Engineer: A tryptophan sits among charged side chains on the helical face of our target, a DUF2203 domain-containing protein from a Gemmatimonadota bacterium.

The target is: MEPTHQPFTPASASRTLPLVSRIVLEAIELKREWRAAIHRFELLQVEADTGAESAAAREARRDAEGLAGRIDGCLEELAQVGCRMRDLERGLVEFPAELEGRPVLLSWQVGESEVAHWYEREDGPTERRPLDDLFALWGS

The starting minibinder is: MSEEEFERYKKAAKALVDLLEKTDDPLARRGELLEAISNLEKIYEAHEGGGFLARFAAKIRKFAETGNAEELREMIDQAKSLVVMAVVL

Modelled complex:
Amino acid sequence: MEPTHQPFTPASASRTLPLVSRIVLEAIELKREWRAAIHRFELLQVEADTGAESAAAREARRDAEGLAGRIDGCLEELAQVGCRMRDLERGLVEFPAELEGRPVLLSWQVGESEVAHWYEREDGPTERRPLDDLFALWGS
Amino acid sequence: MSEEEFERYKKAAKALVDLLEKTDDPLARRGELLEAISNLEKIYEAHEGGGFLARFAAKIRKFAETGNAEELREMIDQAKSLVVMAVVL
């Protein structure tokens, strides 16, 4: 979706999933690699007796920086689609939507075949509810 | 921690570290540096679970207290990098 994003429906959000799922899976892998790099920096620098940065610690930190930049690129790609990563660890994405004129969030998590959950904007993903029969006809 | 509170900590940490980048005398500004590290600690704890930045903060406190300005300056560079990454994550 371009910068002028109209509200999603479950159908229109689900149509983005071939692209969105690839971006999310890449971001998850990049985050795993980032955590490994930060852990190396911790062992090499934070636990050292000196504040001076060894070449190995700097390399680990630079690796982490590059990975964070790649993750930021993934988040920007999702924003261009019109959605947002809510929980990178779980691969949870939210899509702005409307239910009976009020703003809500549709949500999708890695492993789900379609966008089939939602929550109120003021709530969080712990309040995700399935799109049951009540939502079956929502802008199909 | 609420999303608004978390974003406030990210903004405050970035602002303090950006200010400290301009200082020639980090020992004179050690209180501000320690505050920035505390905000980073809250950010990273919310996302990564614990202890890494507490140890880094303790290390920065040590060098701020002992007057080892050259090493403290290098640790400011490291803190800046951590803030930049926290904005992404």

How do they meet?

Analyst: The binder's fourth helix runs along target W34, I38, R61, E65 and A68, while its third helix lies against target E42 and V46. All structures and binding outcomes here are computed, with no experimental confirmation.

Engineer: Binder E3, in the first helix, forms salt bridges with target R84 and R86. What does E3Q do?

Analyst: Predicted binding is essentially unchanged, so the start remains the working design. Q3 only grazes target R84, and some fourth-helix contacts rearrange. Those salt bridges appear dispensable.

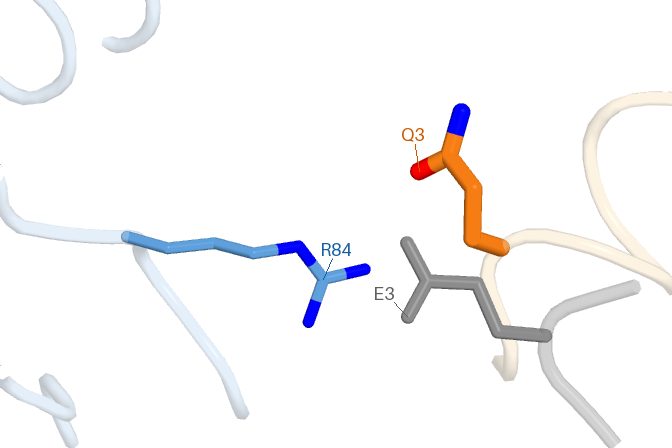
E3Q near target R84, with the old binder overlaid on the new pose, the old side chain gray, the new one orange and the target blue. Dashes in these pictures mark polar contacts in a single prediction; the text counts only contacts that most of the models share.

Engineer: S81, in the fourth helix, touches target R61 and hydrogen-bonds to E65. How about S81E?

Analyst: The mutation is computed to be strongly unfavorable, and no reliable pose emerges. Glutamate probably crowds the spot and repels target E65.

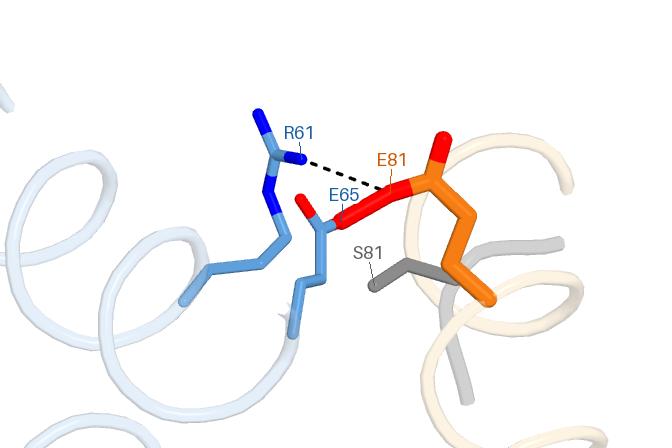
S81E beside target R61 and E65.

Engineer: M75, on the same helix, rests against G51 in a target loop. And M75I?

Analyst: Predicted binding is improved, and this becomes the working design. I75 has no lasting target contact, but the pose shifts: binder R55 trades its salt bridge with target E42 for contacts with Q45, and the backbone of binder F52 hydrogen-bonds to that E42. The benefit may come from this reseating.

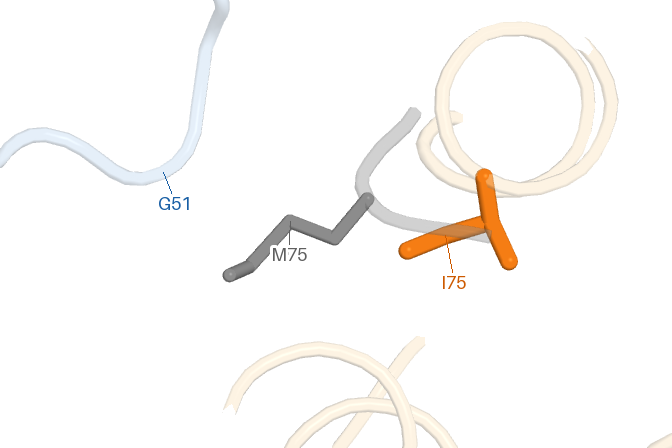
M75I with target G51.

Engineer: Farther along, V84 lies against target E65. What happens with V84M?

Analyst: It makes little predicted difference, so valine stays. Methionine meets the same glutamate, its extra length apparently finding no new partner.

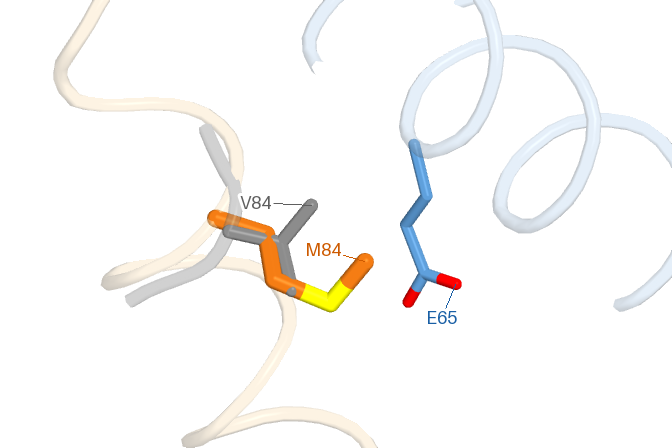
V84M beside target E65.

Engineer: D77, also in the fourth helix, pairs with target R61 and R62, close to the like-charged E53. What about D77G?

Analyst: This mutant is expected to be a much weaker binder, and cannot be placed with confidence. Glycine removes the charge and tends to loosen helices; either could be responsible.

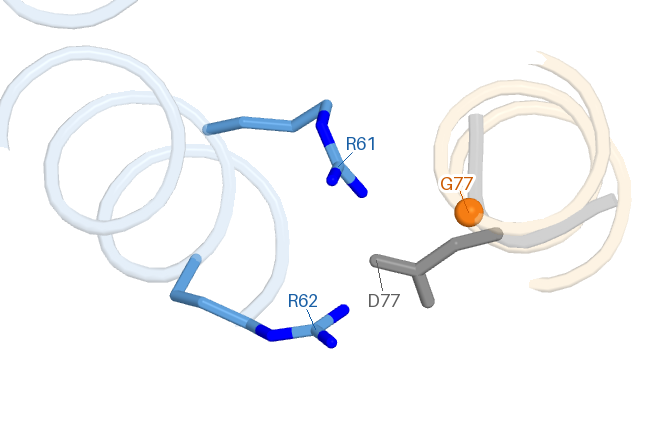
D77G overlaid on the earlier pose, with target R61 and R62.

Engineer: The binder's own G51, in the third helix, just brushes target E42. Does G51A matter?

Analyst: It is computed to be about neutral and is not kept. Alanine finds no steady partner, so its methyl group seems to add little.

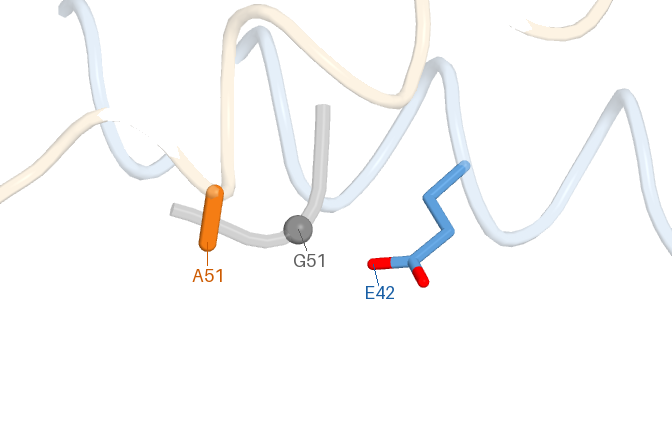
Binder G51A near target E42.

Engineer: In the fourth helix, Q78 hydrogen-bonds to target E53 and touches R61. How does Q78M fare?

Analyst: Predicted binding is sharply reduced, leaving the pose uncertain. Methionine is similar in size but cannot donate that hydrogen bond, which suggests the amide matters.

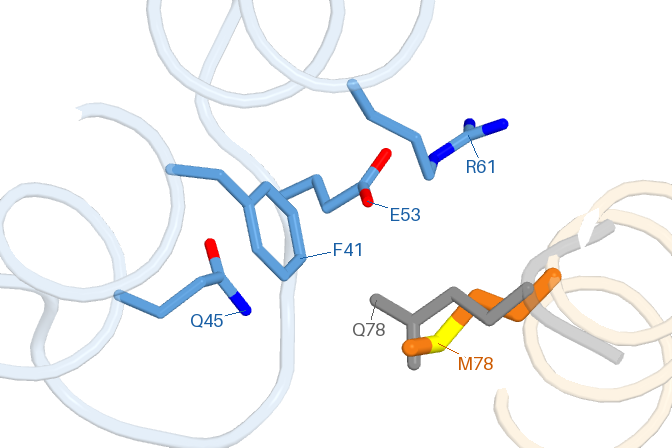
Q78M among target F41, Q45, E53 and R61.

Engineer: Two turns on, M85 nestles against target W34, I38, A64 and E65. What comes of M85A?

Analyst: A large predicted loss, with no dependable pose. Alanine is probably too small to cover this mostly hydrophobic patch.

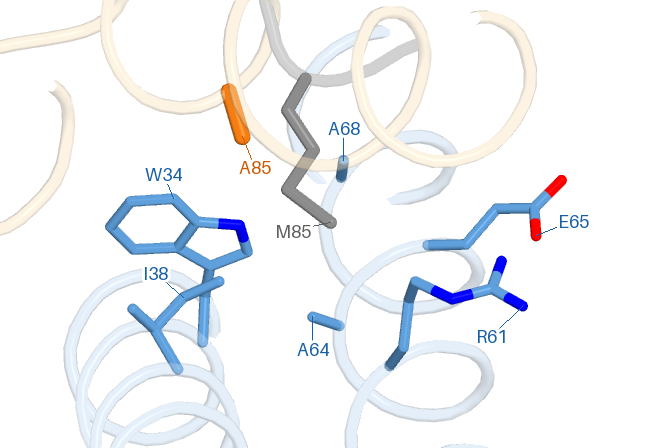
M85A facing target W34, I38, A64 and E65.

Engineer: And M85N, replacing the same methionine at that patch?

Analyst: It is computed to be highly unfavorable. N85 touches and hydrogen-bonds to target W34 but loses I38, A64 and E65. A polar bond apparently cannot replace the broader nonpolar packing.

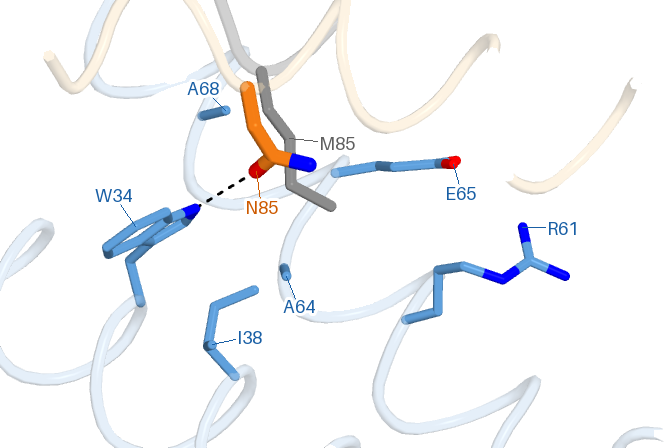
M85N facing target W34, I38, A64 and E65.

Engineer: Binder M1 grazes target R84. V88, ending the fourth helix, touches target K31, W34 and A68, its backbone hydrogen-bonding to K31. What about M1Q/V88F?

Analyst: Predicted binding is reduced. Q1 has no stable contact, while F88 additionally reaches target I71 and binder V87 loses target A68 and D72. The ring may displace its neighbor, though neither mutation is isolated.

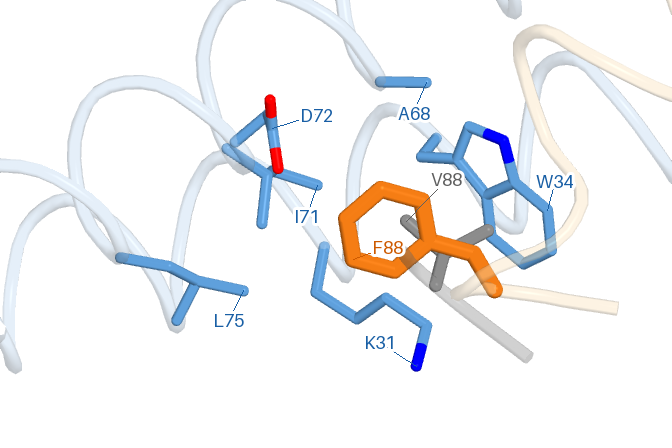
V88F among target K31, W34, A68, I71 and D72.

Engineer: R55, in the third helix, lies on target Q45 and V46 and hydrogen-bonds to the Q45 backbone, while V84 touches target E65. How does R55E/V84F do?

Analyst: A far weaker binder is expected, with no trustworthy pose. Reversing the charge near an acidic stretch of target could hurt, as could a rigid ring at 84; the effects cannot be separated.

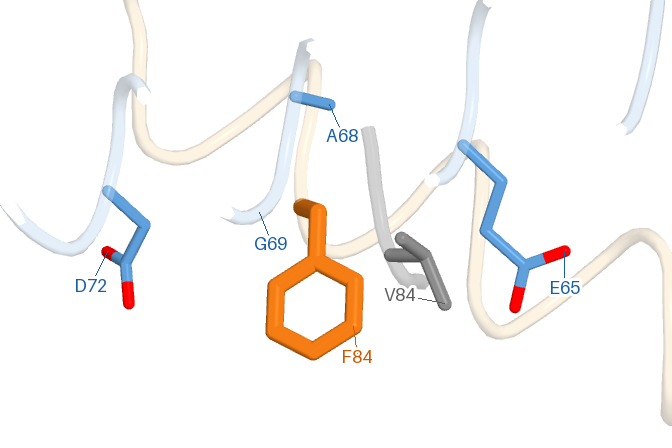
V84F beside target E65, A68, G69 and D72.

Engineer: Back to M85, against target W34, I38, A64 and E65. What does M85F do?

Analyst: It is computed to be favorable and joins M75I in the working design. F85 touches the same residues, so the gain probably reflects fit: a broad, rigid ring may cover the patch better than a flexible chain.

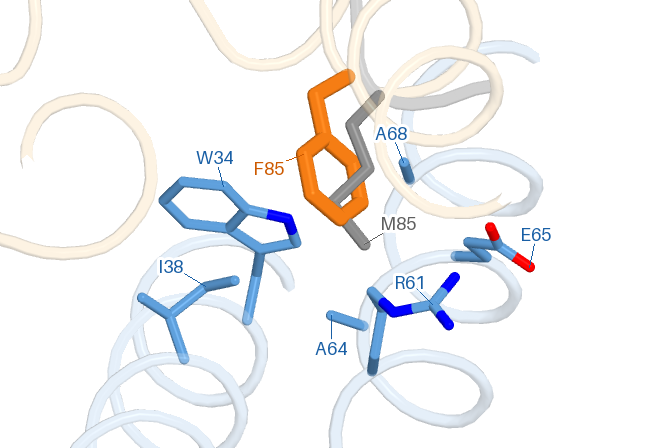
M85F facing target W34, I38, A64 and E65.

Engineer: E3 now only skims target R84. E74, in the fourth helix, touches target A52 and E53 and hydrogen-bonds to the E53 backbone. And E3Q/E74M?

Analyst: Predicted binding falls steeply, and the pose is unresolved. Since E3Q alone is neutral in the starting design, suspicion falls on E74M, whose side chain cannot keep that bond to the target loop.

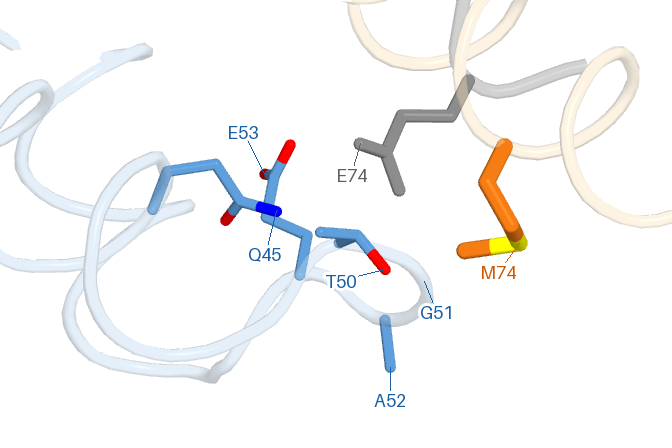
E74M near target T50, G51, A52 and E53.

Engineer: S2, near the binder's amino terminus, lightly touches target R84 and R86. What about S2Y?

Analyst: It is computed to be very unfavorable. Tyrosine finds no lasting partner, and elsewhere binder F85 loses target W34 and binder V87 loses target L75. The local contacts don't explain these distant losses.

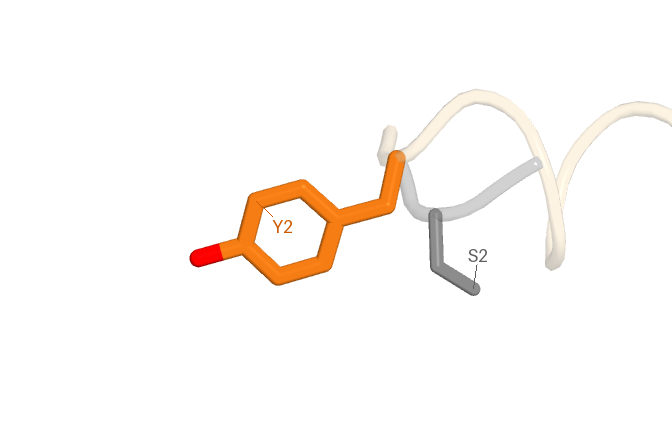
S2Y, with the old binder overlaid on the new pose.

Engineer: L16, in the first helix, has no steady contact with the target, and V84 touches target E65. How does L16I/V84M fare?

Analyst: This mutant is expected to be a stronger binder, and both mutations are carried forward. Neither residue gains a partner, but binder F52 moves from target R61 onto I38 and E42, and binder E3 settles against target R84. Subtle repacking is plausible. V84M alone is neutral in an earlier design, but L16I is never isolated, so the credit stays with the pair.

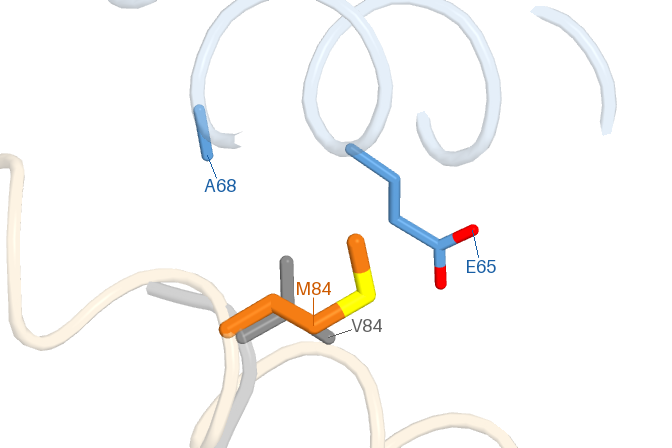
V84M beside target E65 and A68.

Engineer: F52, in the third helix, covers target I38, F41 and E42, while F85 covers target W34, I38, A64, E65 and A68. What happens with F52N/F85Y?

Analyst: Predicted binding is greatly reduced, with no convincing pose. Asparagine gives up hydrophobic surface, and tyrosine may bury an unpaired hydroxyl. Either or both could account for it.

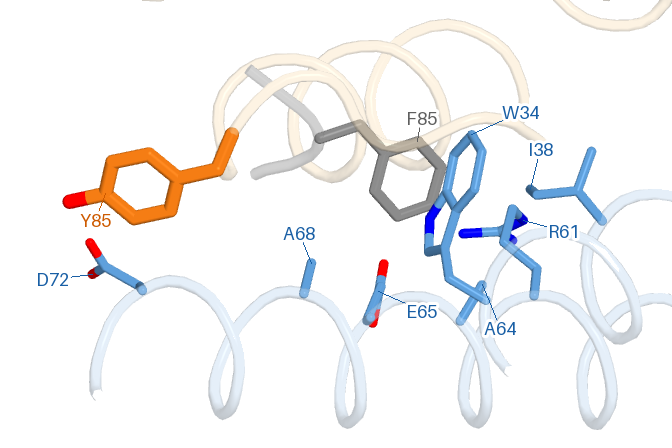
F85Y overlaid on the earlier pose, with target W34, I38, A64 and A68.

Engineer: E48, in a binder loop, forms salt bridges with target K31 and R35 and touches W34, as binder F85 does. And E48W/F85S?

Analyst: The pair is computed to be strongly unfavorable, and its placement is uncertain. It removes both the loop's charge pairing and the ring at 85, probably stripping contacts around target W34.

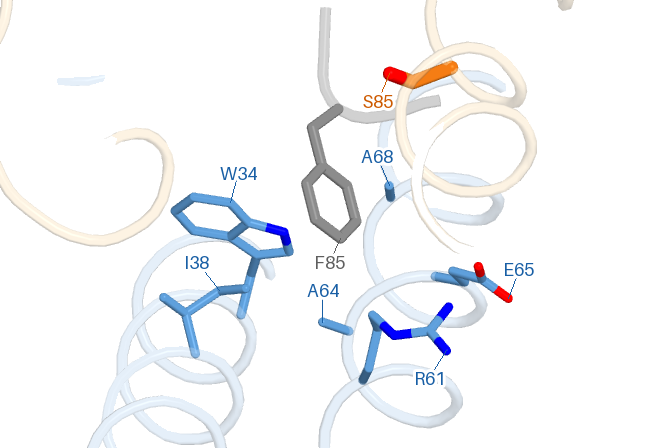
F85S overlaid on the earlier pose, with target W34, I38, A64 and A68.

Engineer: F85 and V88 both lie against target W34 and A68, and V88 also meets target K31. What about F85N/V88P?

Analyst: Much weaker binding is expected, without a reliable pose. Asparagine at 85 already fares poorly alone, and proline may also distort the end of the helix.

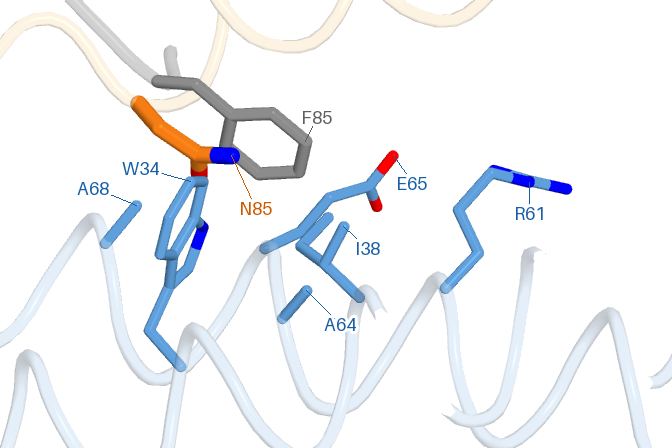
F85N facing target W34, I38, A64 and A68.

Engineer: With F85 on target W34, I38, A64, E65 and A68, what does F85M do?

Analyst: Predicted binding is heavily reduced, so phenylalanine stays. Methionine keeps most of the patch but loses target E65. Binder E48 also lets go of target K31 and W34, and binder M1 loses its backbone bond to target R86. The ring may help seat the wider interface.

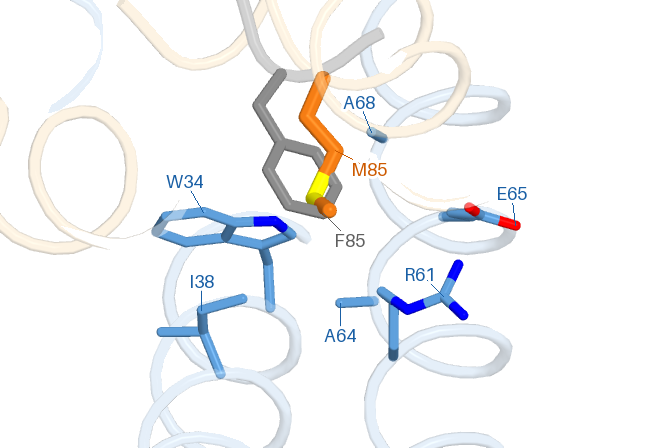
F85M facing target W34, I38, A64, E65 and A68.

Engineer: Which design comes out best overall?

Analyst: L16I/M75I/V84M/M85F, which is expected to be a much stronger binder than the start.

Its sequence is: MSEEEFERYKKAAKAIVDLLEKTDDPLARRGELLEAISNLEKIYEAHEGGGFLARFAAKIRKFAETGNAEELREIIDQAKSLVMFAVVL

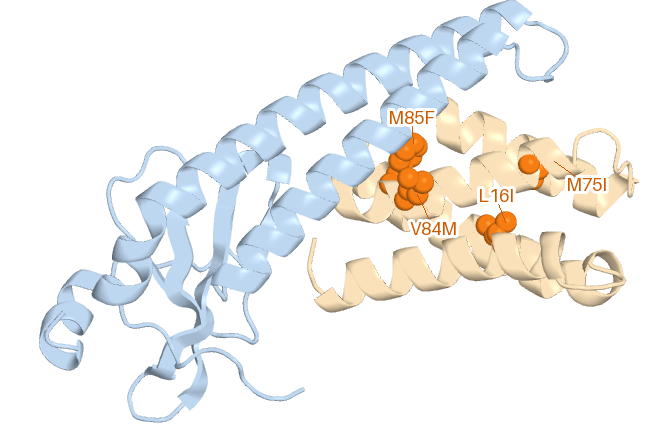
The final complex, with the target pale blue, the binder pale orange and the side chains that differ from the start as orange spheres.

Engineer: What does this target want from a binder?

Analyst: The predictions favor a large hydrophobic side chain at binder position 85, against target W34, I38, A64 and A68. Phenylalanine does better than methionine, and alanine and asparagine do far worse. Earlier on that helix they favor polar partners: binder D77 for target R61 and R62, binder Q78 for target E53, and a small hydrogen-bonding S81 beside target R61 and E65.

Binder E48, F52, R55, E74 and V88 supply charge pairing, hydrogen bonds and packing around that center. They look worth keeping, though the evidence comes only from double mutants. Residues without steady target contact can matter too, as isoleucine at 75 suggests.

The predictions argue against small or polar residues at 85, glutamate at 81, glycine at 77, methionine at 78 and tyrosine at 2.